Minibinder design against a Paenibacillus TlpA family protein

The target is a TlpA family protein disulfide reductase from Paenibacillus.

Target sequence: MNKDGDTNINIKIGSDAPTFNLKDLDGRVFKNFPNDRYTLVNFWASWCKPCREEAAILNHYNQNYGDKLFVIAINSTNKDNLASVINFQKTYNVTYPILLDRLGEVSKLYKVTSLPTTYIVDDRGKIVEVLYGNLNSNELIDKIKKVTLSR

Starting binder: HDKNFEPFKNYSLRFDLFTEEEKEAFLEIYEATKNEIFLRIAMMFYQDFLEAEGEKTFEEIIEEYYKHYGIEFTEEQVELLRKLIEKLVQ

A model of the two together, with the target as the first chain:
């Protein structure tokens, strides 16, 4: 998380969200964004302290807004540890899918250089928000509410 | 029976989709180790082995777990995984 702006440009709002093909902790394959709701794509790691604080918020949206917002959490497994990821899921009672980016290819494709990083993708696969830092911020919550209420 | 097995109470992997033989093999691993995290990893390892359909050896998948998941299995864990595969895949 120490890159300058020239080499650390996130994907531009309005562009197509890169597609991916990842397994979650249960072995399910996720490879397409839904076309009937927004997707919150959270990049995180088990050692990331702000990511730990966000788990309750992500659980809340997964549990209460699933008809409007699909929540997925992409773990940079190549820079983490699978046992730690499983322990995180257990410790924080994570209910949303945790996807394992074991080669780091999806995080590179999304140009992720700091954690947490969150993208919000609309029902046409377009990136409509890019958010840095703790999802507890009023700004993040307001933006999530805007996309869940606008449809 | 499956609902009362403590290591699976918060498990999101579809344990109910495994055969009874598979469930028994996983339970043997838990009883040998008392390690719920290793049990989850063993289930993932088993599925990866099946999906490889002979394209990867047991040892190649062990190496991938080190390279890509940061998991260095102990000798005892490797032997438990080998026995699991030998029992279930024949």

Every structure and binding effect described here is a computational prediction, not a measurement.

Round 1 changes the binder's glutamate 36 to leucine and lysine 56 to tyrosine. Glu36 forms a salt bridge with target Lys90, and Lys56 sits near the like-charged target Arg102. For this variant, predicted affinity falls far below the starting design's. No reliable pose emerges. Losing the salt bridge may outweigh any relief of repulsion.

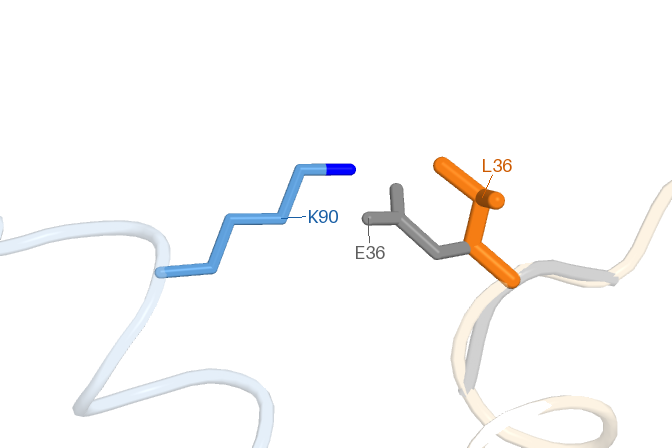
Glutamate 36 to leucine by target Lys90, overlaid on the earlier pose, with the old side chain gray, the new one orange and target residues blue. Each close-up shows one of several predicted models, with close polar atoms joined by dashes; the text counts only contacts that most of the models share.

Round 2 changes leucine 13 to phenylalanine, glutamate 36 to tyrosine, aspartate 48 to phenylalanine and glutamate 64 to lysine. In order, the old residues pack against target Asp26, pair with Lys90, pair with Lys23 and graze Arg102. The set greatly weakens predicted affinity. The pose is uncertain, plausibly because acids facing positive target residues are gone.

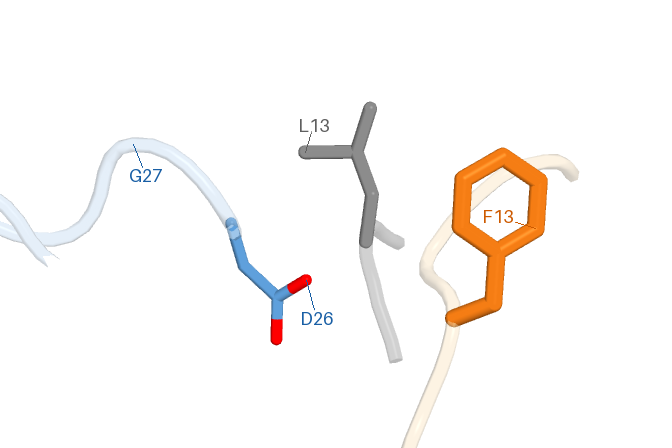
Leucine 13 to phenylalanine by target Asp26 and Gly27, overlaid on the earlier pose.

Round 3 changes tyrosine 65 to arginine and tyrosine 69 to phenylalanine. Tyr65 grazes target Leu82, while Tyr69 lies against target Thr77, Leu82, Leu100 and Arg102, with a backbone hydrogen bond to Leu82. On this prediction, binding would be much weaker. The binder finds no dependable placement. Either the lost hydroxyl or a new charge beside a hydrophobic patch could be responsible.

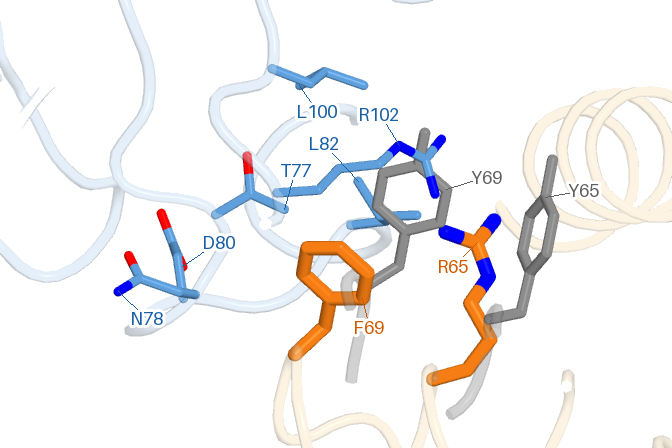
Tyrosine 69 to phenylalanine and tyrosine 65 to arginine by target Thr77, Leu82, Leu100 and Arg102.

Round 4 changes leucine 13 to histidine, histidine 68 to tyrosine, tyrosine 69 to isoleucine and glycine 70 to threonine. Leu13 touches target Asp26, His68 target Arg102 and Leu103, and Tyr69 the patch around target Leu82; Gly70's backbone bonds to target Asn81. Predicted affinity stands below the starting design's. The pose shifts, and Thr70 adds a hydrogen bond to the target's Asp80 backbone. However, Tyr68 stops packing on target Arg102 and Ile69 misses target Leu100, which may cost more.

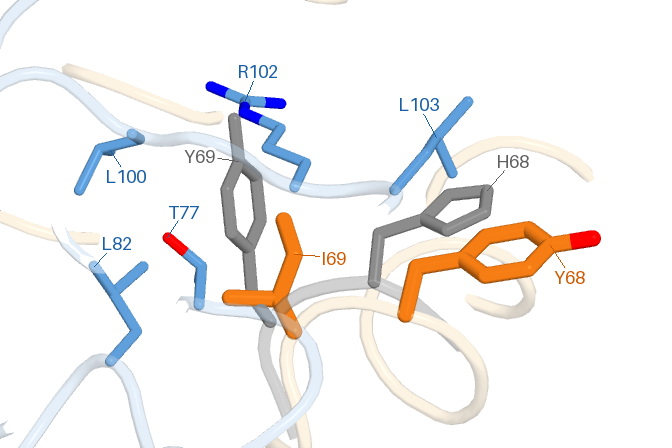
Tyrosine 69 to isoleucine and histidine 68 to tyrosine by target Leu82, Leu100, Arg102 and Leu103.

Round 5 changes glutamate 36 to threonine, arginine 40 to alanine, aspartate 48 to glutamate and glutamate 64 to glycine. Arg40 pairs with target Asp26, packs against Ile86 and hydrogen-bonds to Gln89; the acids face target Lys90, Lys23 and Arg102. Predicted affinity drops steeply. No trustworthy pose remains. Shortening residues 36 and 40 probably strips away contacts, and glycine may loosen its helix.

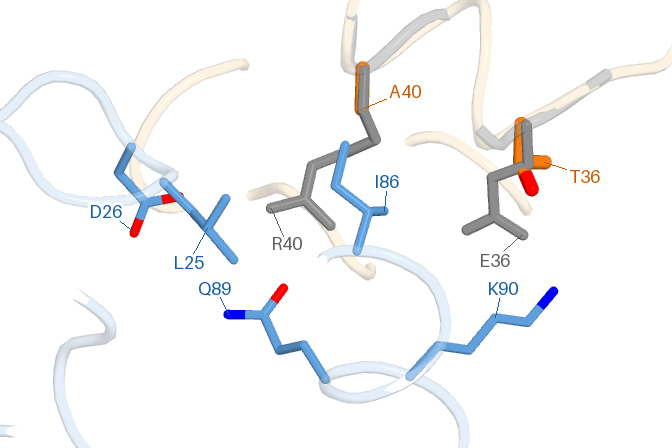
Arginine 40 to alanine and glutamate 36 to threonine by target Asp26, Ile86, Gln89 and Lys90, overlaid on the earlier pose.

Round 6 changes isoleucine 37 to phenylalanine, arginine 40 to lysine, aspartate 48 to glycine and glutamate 51 to aspartate. Ile37 rests on target Ala83, Ile86 and Asn87, Arg40 reaches target Asp26, and both acids pair with target Lys23. The combination sharply weakens computed affinity. With the pose unresolved, crowding at 37 and poorer pairing with Lys23 are only candidate explanations.

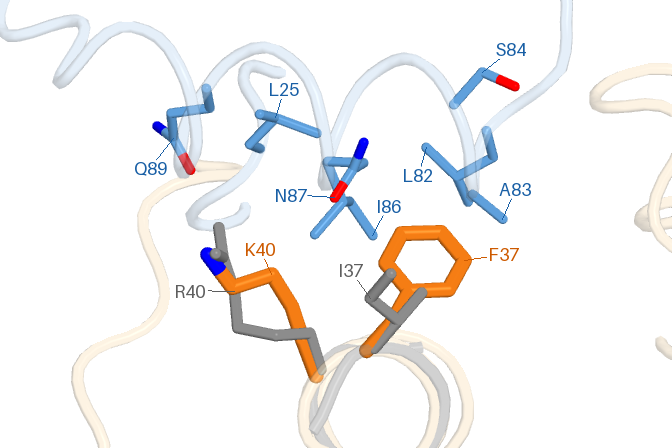
Arginine 40 to lysine and isoleucine 37 to phenylalanine by target Ala83, Ile86, Asn87 and Gln89, overlaid on the earlier pose.

Round 7 changes isoleucine 37 to tyrosine and glutamate 64 to glutamine. Ile37 sits against the target helix at Ala83 and Ile86, and Glu64 brushes target Arg102. On this prediction, binding would be far weaker. Again no pose is reliable, perhaps because a ring is too bulky where the helices meet.

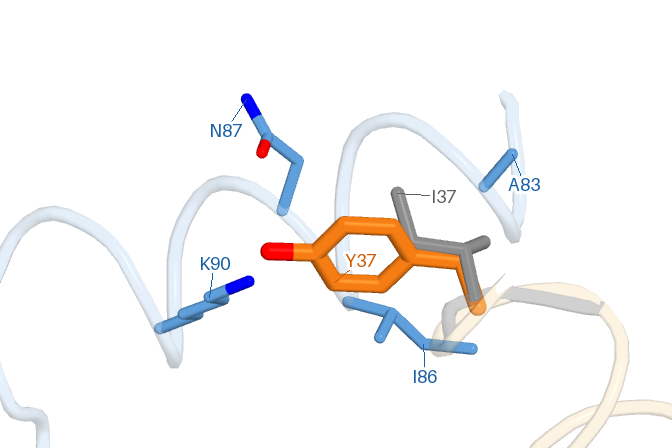
Isoleucine 37 to tyrosine by target Ala83, Ile86 and Asn87, overlaid on the earlier pose.

Round 8 changes asparagine 10 to lysine, asparagine 35 to aspartate, glutamate 60 to aspartate and glutamate 72 to lysine. None of the old residues touches the target consistently. Predicted affinity stands above the starting design's, and this variant becomes the current lead. The new residues make no lasting contact either, and binder Tyr69 stops packing on target Leu100, so contacts do not explain the gain.

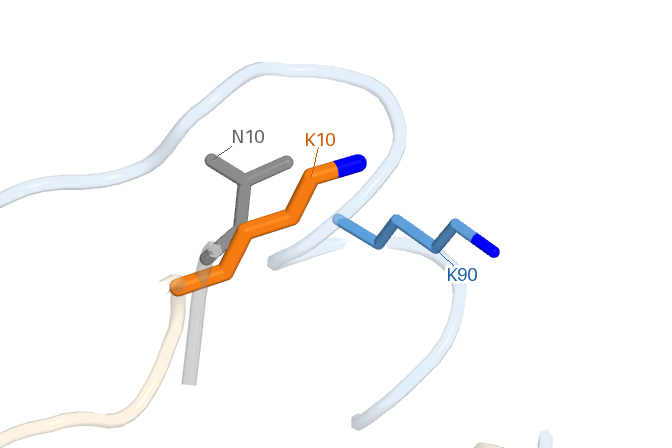
Asparagine 10 to lysine, shown with target Lys90.

Round 9 changes tyrosine 11 to leucine, glutamate 36 to methionine, glutamate 51 to glutamine and glutamate 64 to leucine. Tyr11 skims target Asp26, Gln89 and Lys90, Glu36 and Glu51 pair with target Lys90 and Lys23, and Glu64 grazes target Arg102. Predicted affinity falls relative to the current lead. Leu11 packs on Lys90, Met36 hardly reaches it, and Gln51 hydrogen-bonds to Lys23. Neutral contacts seem a poor substitute for salt bridges here.

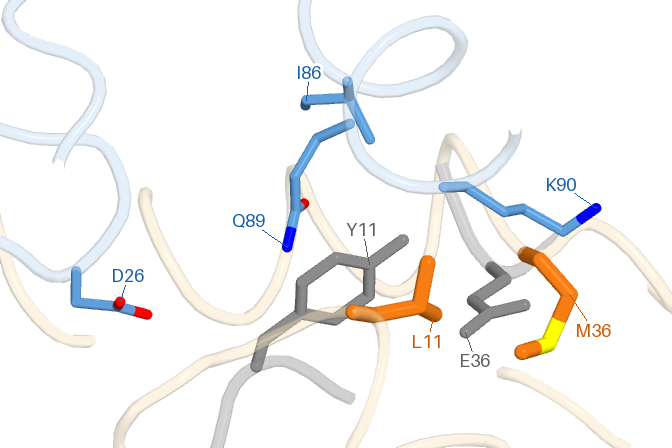
Tyrosine 11 to leucine and glutamate 36 to methionine by target Asp26, Gln89 and Lys90.

Round 10 changes arginine 14 to histidine, isoleucine 37 to valine, arginine 40 to methionine and tyrosine 65 to histidine. Both arginines engage target Asp26, Arg14 through the target's backbone; Ile37 and Tyr65 meet the target helix spanning Leu82 to Asn87. The set greatly weakens predicted affinity. The placement is uncertain, possibly because both positive charges near Asp26 are removed.

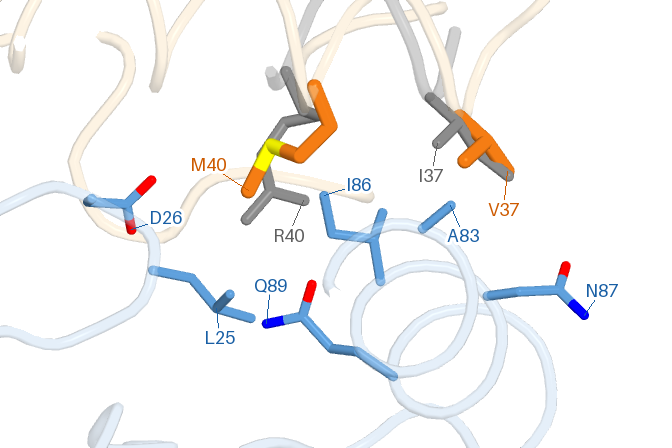
Arginine 40 to methionine and isoleucine 37 to valine by target Asp26, Ala83, Ile86 and Gln89.

Round 11 changes tyrosine 11 to histidine, arginine 40 to methionine, glutamine 47 to asparagine and lysine 56 to alanine. Tyr11 and Gln47 graze target Asp26, Arg40 pairs with it, and Lys56 lies near target Arg102. On this prediction, binding would be much weaker. Met40 packs on target Leu25 and Ile86 but cannot reproduce arginine's polar bonds. That loss may outweigh a new salt bridge from binder Glu64 to target Arg102.

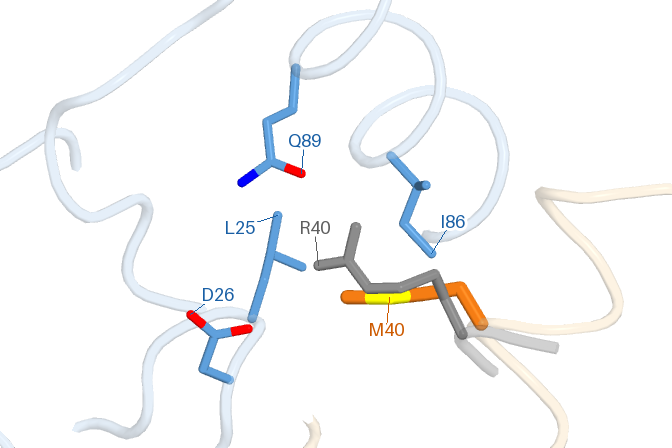
Arginine 40 to methionine by target Leu25, Asp26, Ile86 and Gln89.

Round 12 changes glutamate 36 to tyrosine, arginine 40 to glutamate, isoleucine 41 to methionine and glutamine 47 to leucine. Glu36 pairs with target Lys90, Ile41 packs on target Ala83 and Ile86, and Arg40 and Gln47 face target Asp26. Predicted affinity stands far below the current lead's. No convincing pose forms; an acid at 40 would probably repel Asp26.

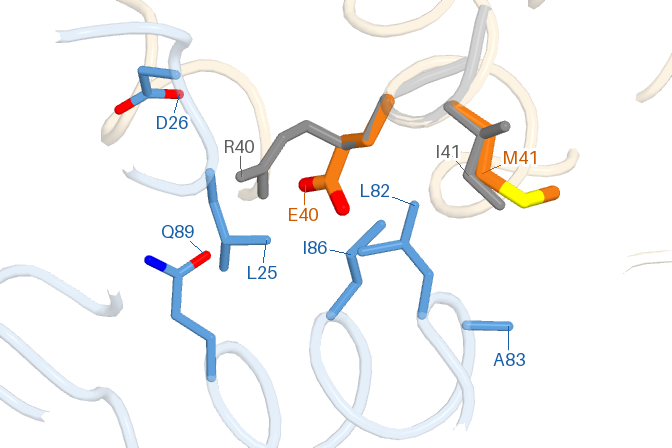
Arginine 40 to glutamate and isoleucine 41 to methionine by target Asp26, Ala83 and Ile86, overlaid on the earlier pose.

Round 13 changes leucine 13 to phenylalanine and arginine 40 to lysine. Leu13 brushes target Asp26 and Arg28, and Arg40 contacts target Asp26, Ile86 and Gln89. Predicted affinity stays about level, and the current lead is kept. Lys40 retains the salt bridge and Ile86 packing, and bonds to the target's Leu25 backbone instead of Gln89. A long, positive side chain seems sufficient, suggesting that round 6 suffered from its other changes.

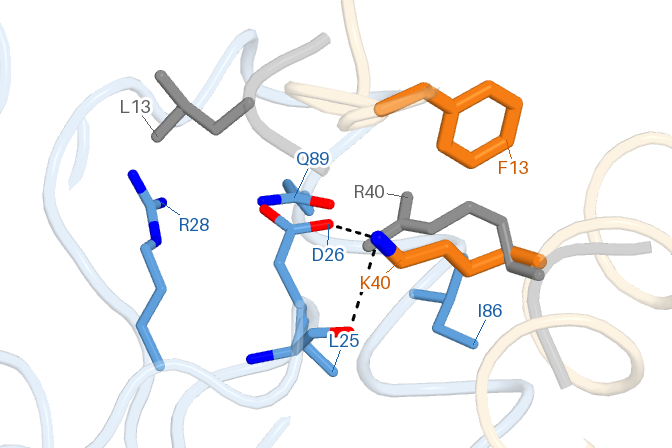
Arginine 40 to lysine and leucine 13 to phenylalanine by target Leu25, Asp26, Arg28 and Ile86.

Round 14 changes glutamate 36 to aspartate and arginine 40 to tryptophan. The old residues pair with target Lys90 and Asp26, respectively. Together the changes weaken predicted affinity. The pose shifts, although Asp36 keeps its salt bridge. Trp40 packs on target Leu25, Ile86 and Gln89, but added bulk apparently does not make up for the missing charge.

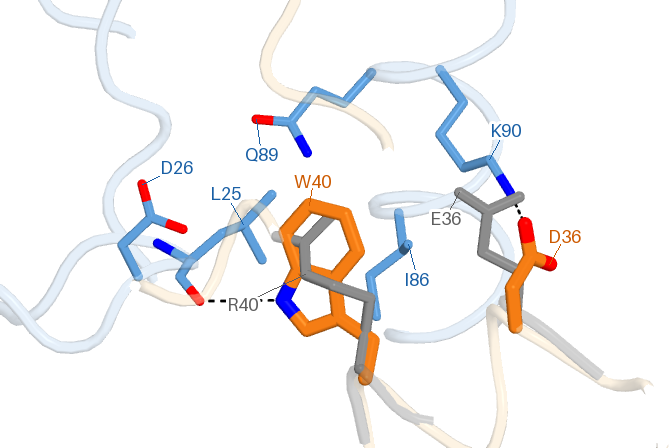
Arginine 40 to tryptophan and glutamate 36 to aspartate by target Leu25, Asp26, Ile86 and Lys90.

Round 15 changes leucine 13 to proline and methionine 44 to leucine. Leu13 skims target Asp26 and Arg28, and Met44 packs on target Leu82. On this prediction, binding would be stronger, and the variant becomes the current lead. Leu44 lightly touches target Asp24, Leu25, Gly27, Leu82 and Leu100. Binder Tyr11 gains a hydrogen bond to target Asn93, and binder Arg14 adds contacts with target Asp26 and Arg28, though Arg40 loses its salt bridge. Proline may stiffen the loop favorably, but neither change is tested alone.

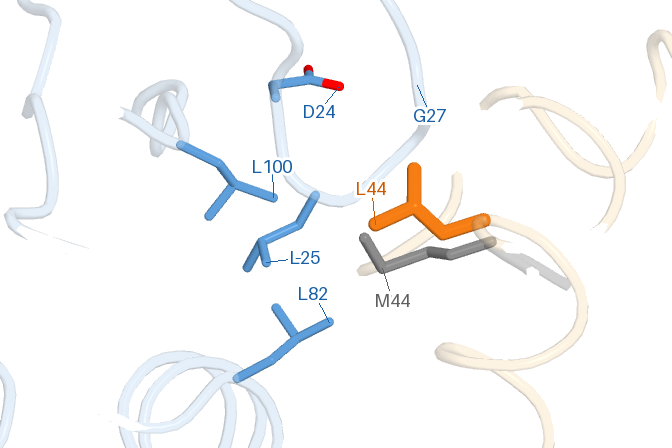
Methionine 44 to leucine by target Asp24, Leu25, Gly27, Leu82 and Leu100.

Round 16 changes aspartate 16 to glycine, glutamate 36 to aspartate, glutamine 47 to leucine and glutamate 55 to lysine. Glu36 pairs with target Lys90, Gln47 bonds to the target's Asp26 backbone, and the others make no lasting contact. Predicted affinity stands roughly level with that of the current lead, which is retained. Asp36 still pairs with Lys90. Binder residues 14 and 47 lose hydrogen bonds to the target loop, perhaps offset by Arg40 regaining its salt bridge.

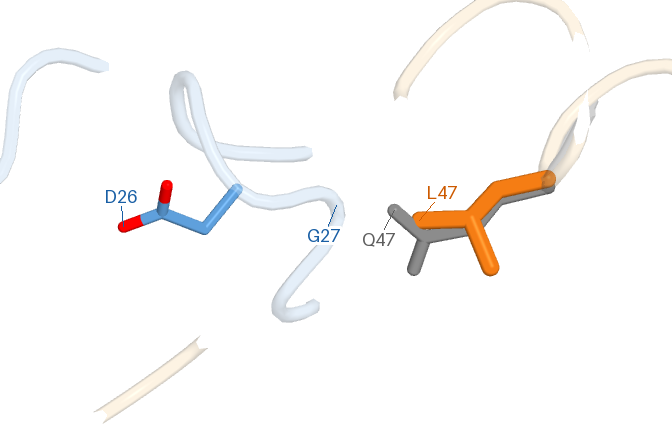
Glutamine 47 to leucine by target Asp26 and Gly27.

Round 17 changes tyrosine 11 to phenylalanine, arginine 40 to alanine, glutamate 51 to aspartate and tyrosine 69 to phenylalanine. Tyr11 bonds to target Asn93, Arg40 to target Gln89, Glu51 to target Lys23 and Tyr69 to the target's Leu82 backbone. Predicted affinity falls far below the current lead's. Asp51 keeps its salt bridge, but the hydrogen bonds from 11, 40 and 69 disappear, and Phe69 misses target Leu100. These losses probably add up.

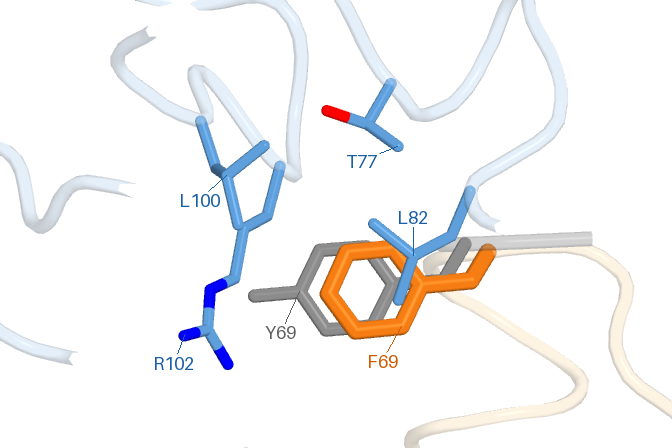
Tyrosine 69 to phenylalanine by target Thr77, Leu82, Leu100 and Arg102.

The best design is the round 15 variant, which also carries the round 8 changes. Its modelled interface is confident, and its predicted affinity is far above the starting design's.

Final binder: HDKNFEPFKKYSPRFDLFTEEEKEAFLEIYEATKDEIFLRIAMLFYQDFLEAEGEKTFEDIIEEYYKHYGIKFTEEQVELLRKLIEKLVQ

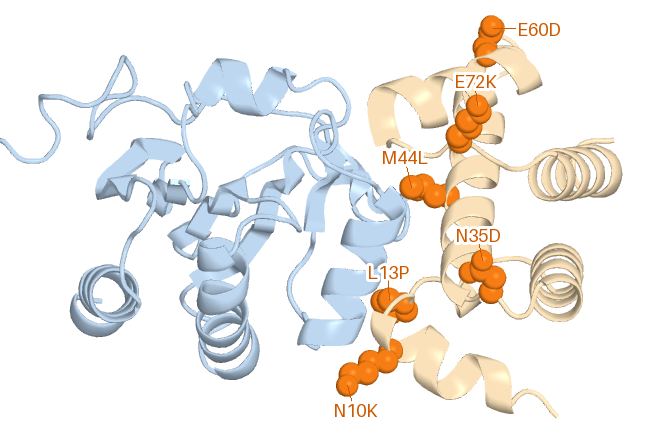
The final complex, with the target pale blue, the binder pale orange and side chains that differ from the start as orange spheres.

Since changes always come in groups, single-position preferences are inferences. The predictions favor a hydrophobic center, with binder Ile37, Ile41 and Ile71 against the target helix bearing Leu82, Ala83 and Ile86, and binder Tyr69 across target Thr77, Leu82, Leu100 and Arg102. Around it, they favor acids at binder 36 for target Lys90, at 48 and 51 for target Lys23, and possibly at 64 for target Arg102. Binder 40 suits arginine or lysine, long enough to lie along target Ile86 and end in a polar bond. Binder Tyr11 and Arg14 hold target Asn93 and the Asp26 loop, and Pro13 with Leu44 is favored as a pair. The predictions argue against aromatic rings at 37, neutral or acidic residues at 40, replacing Tyr69, and removing the acids that face the target's lysines.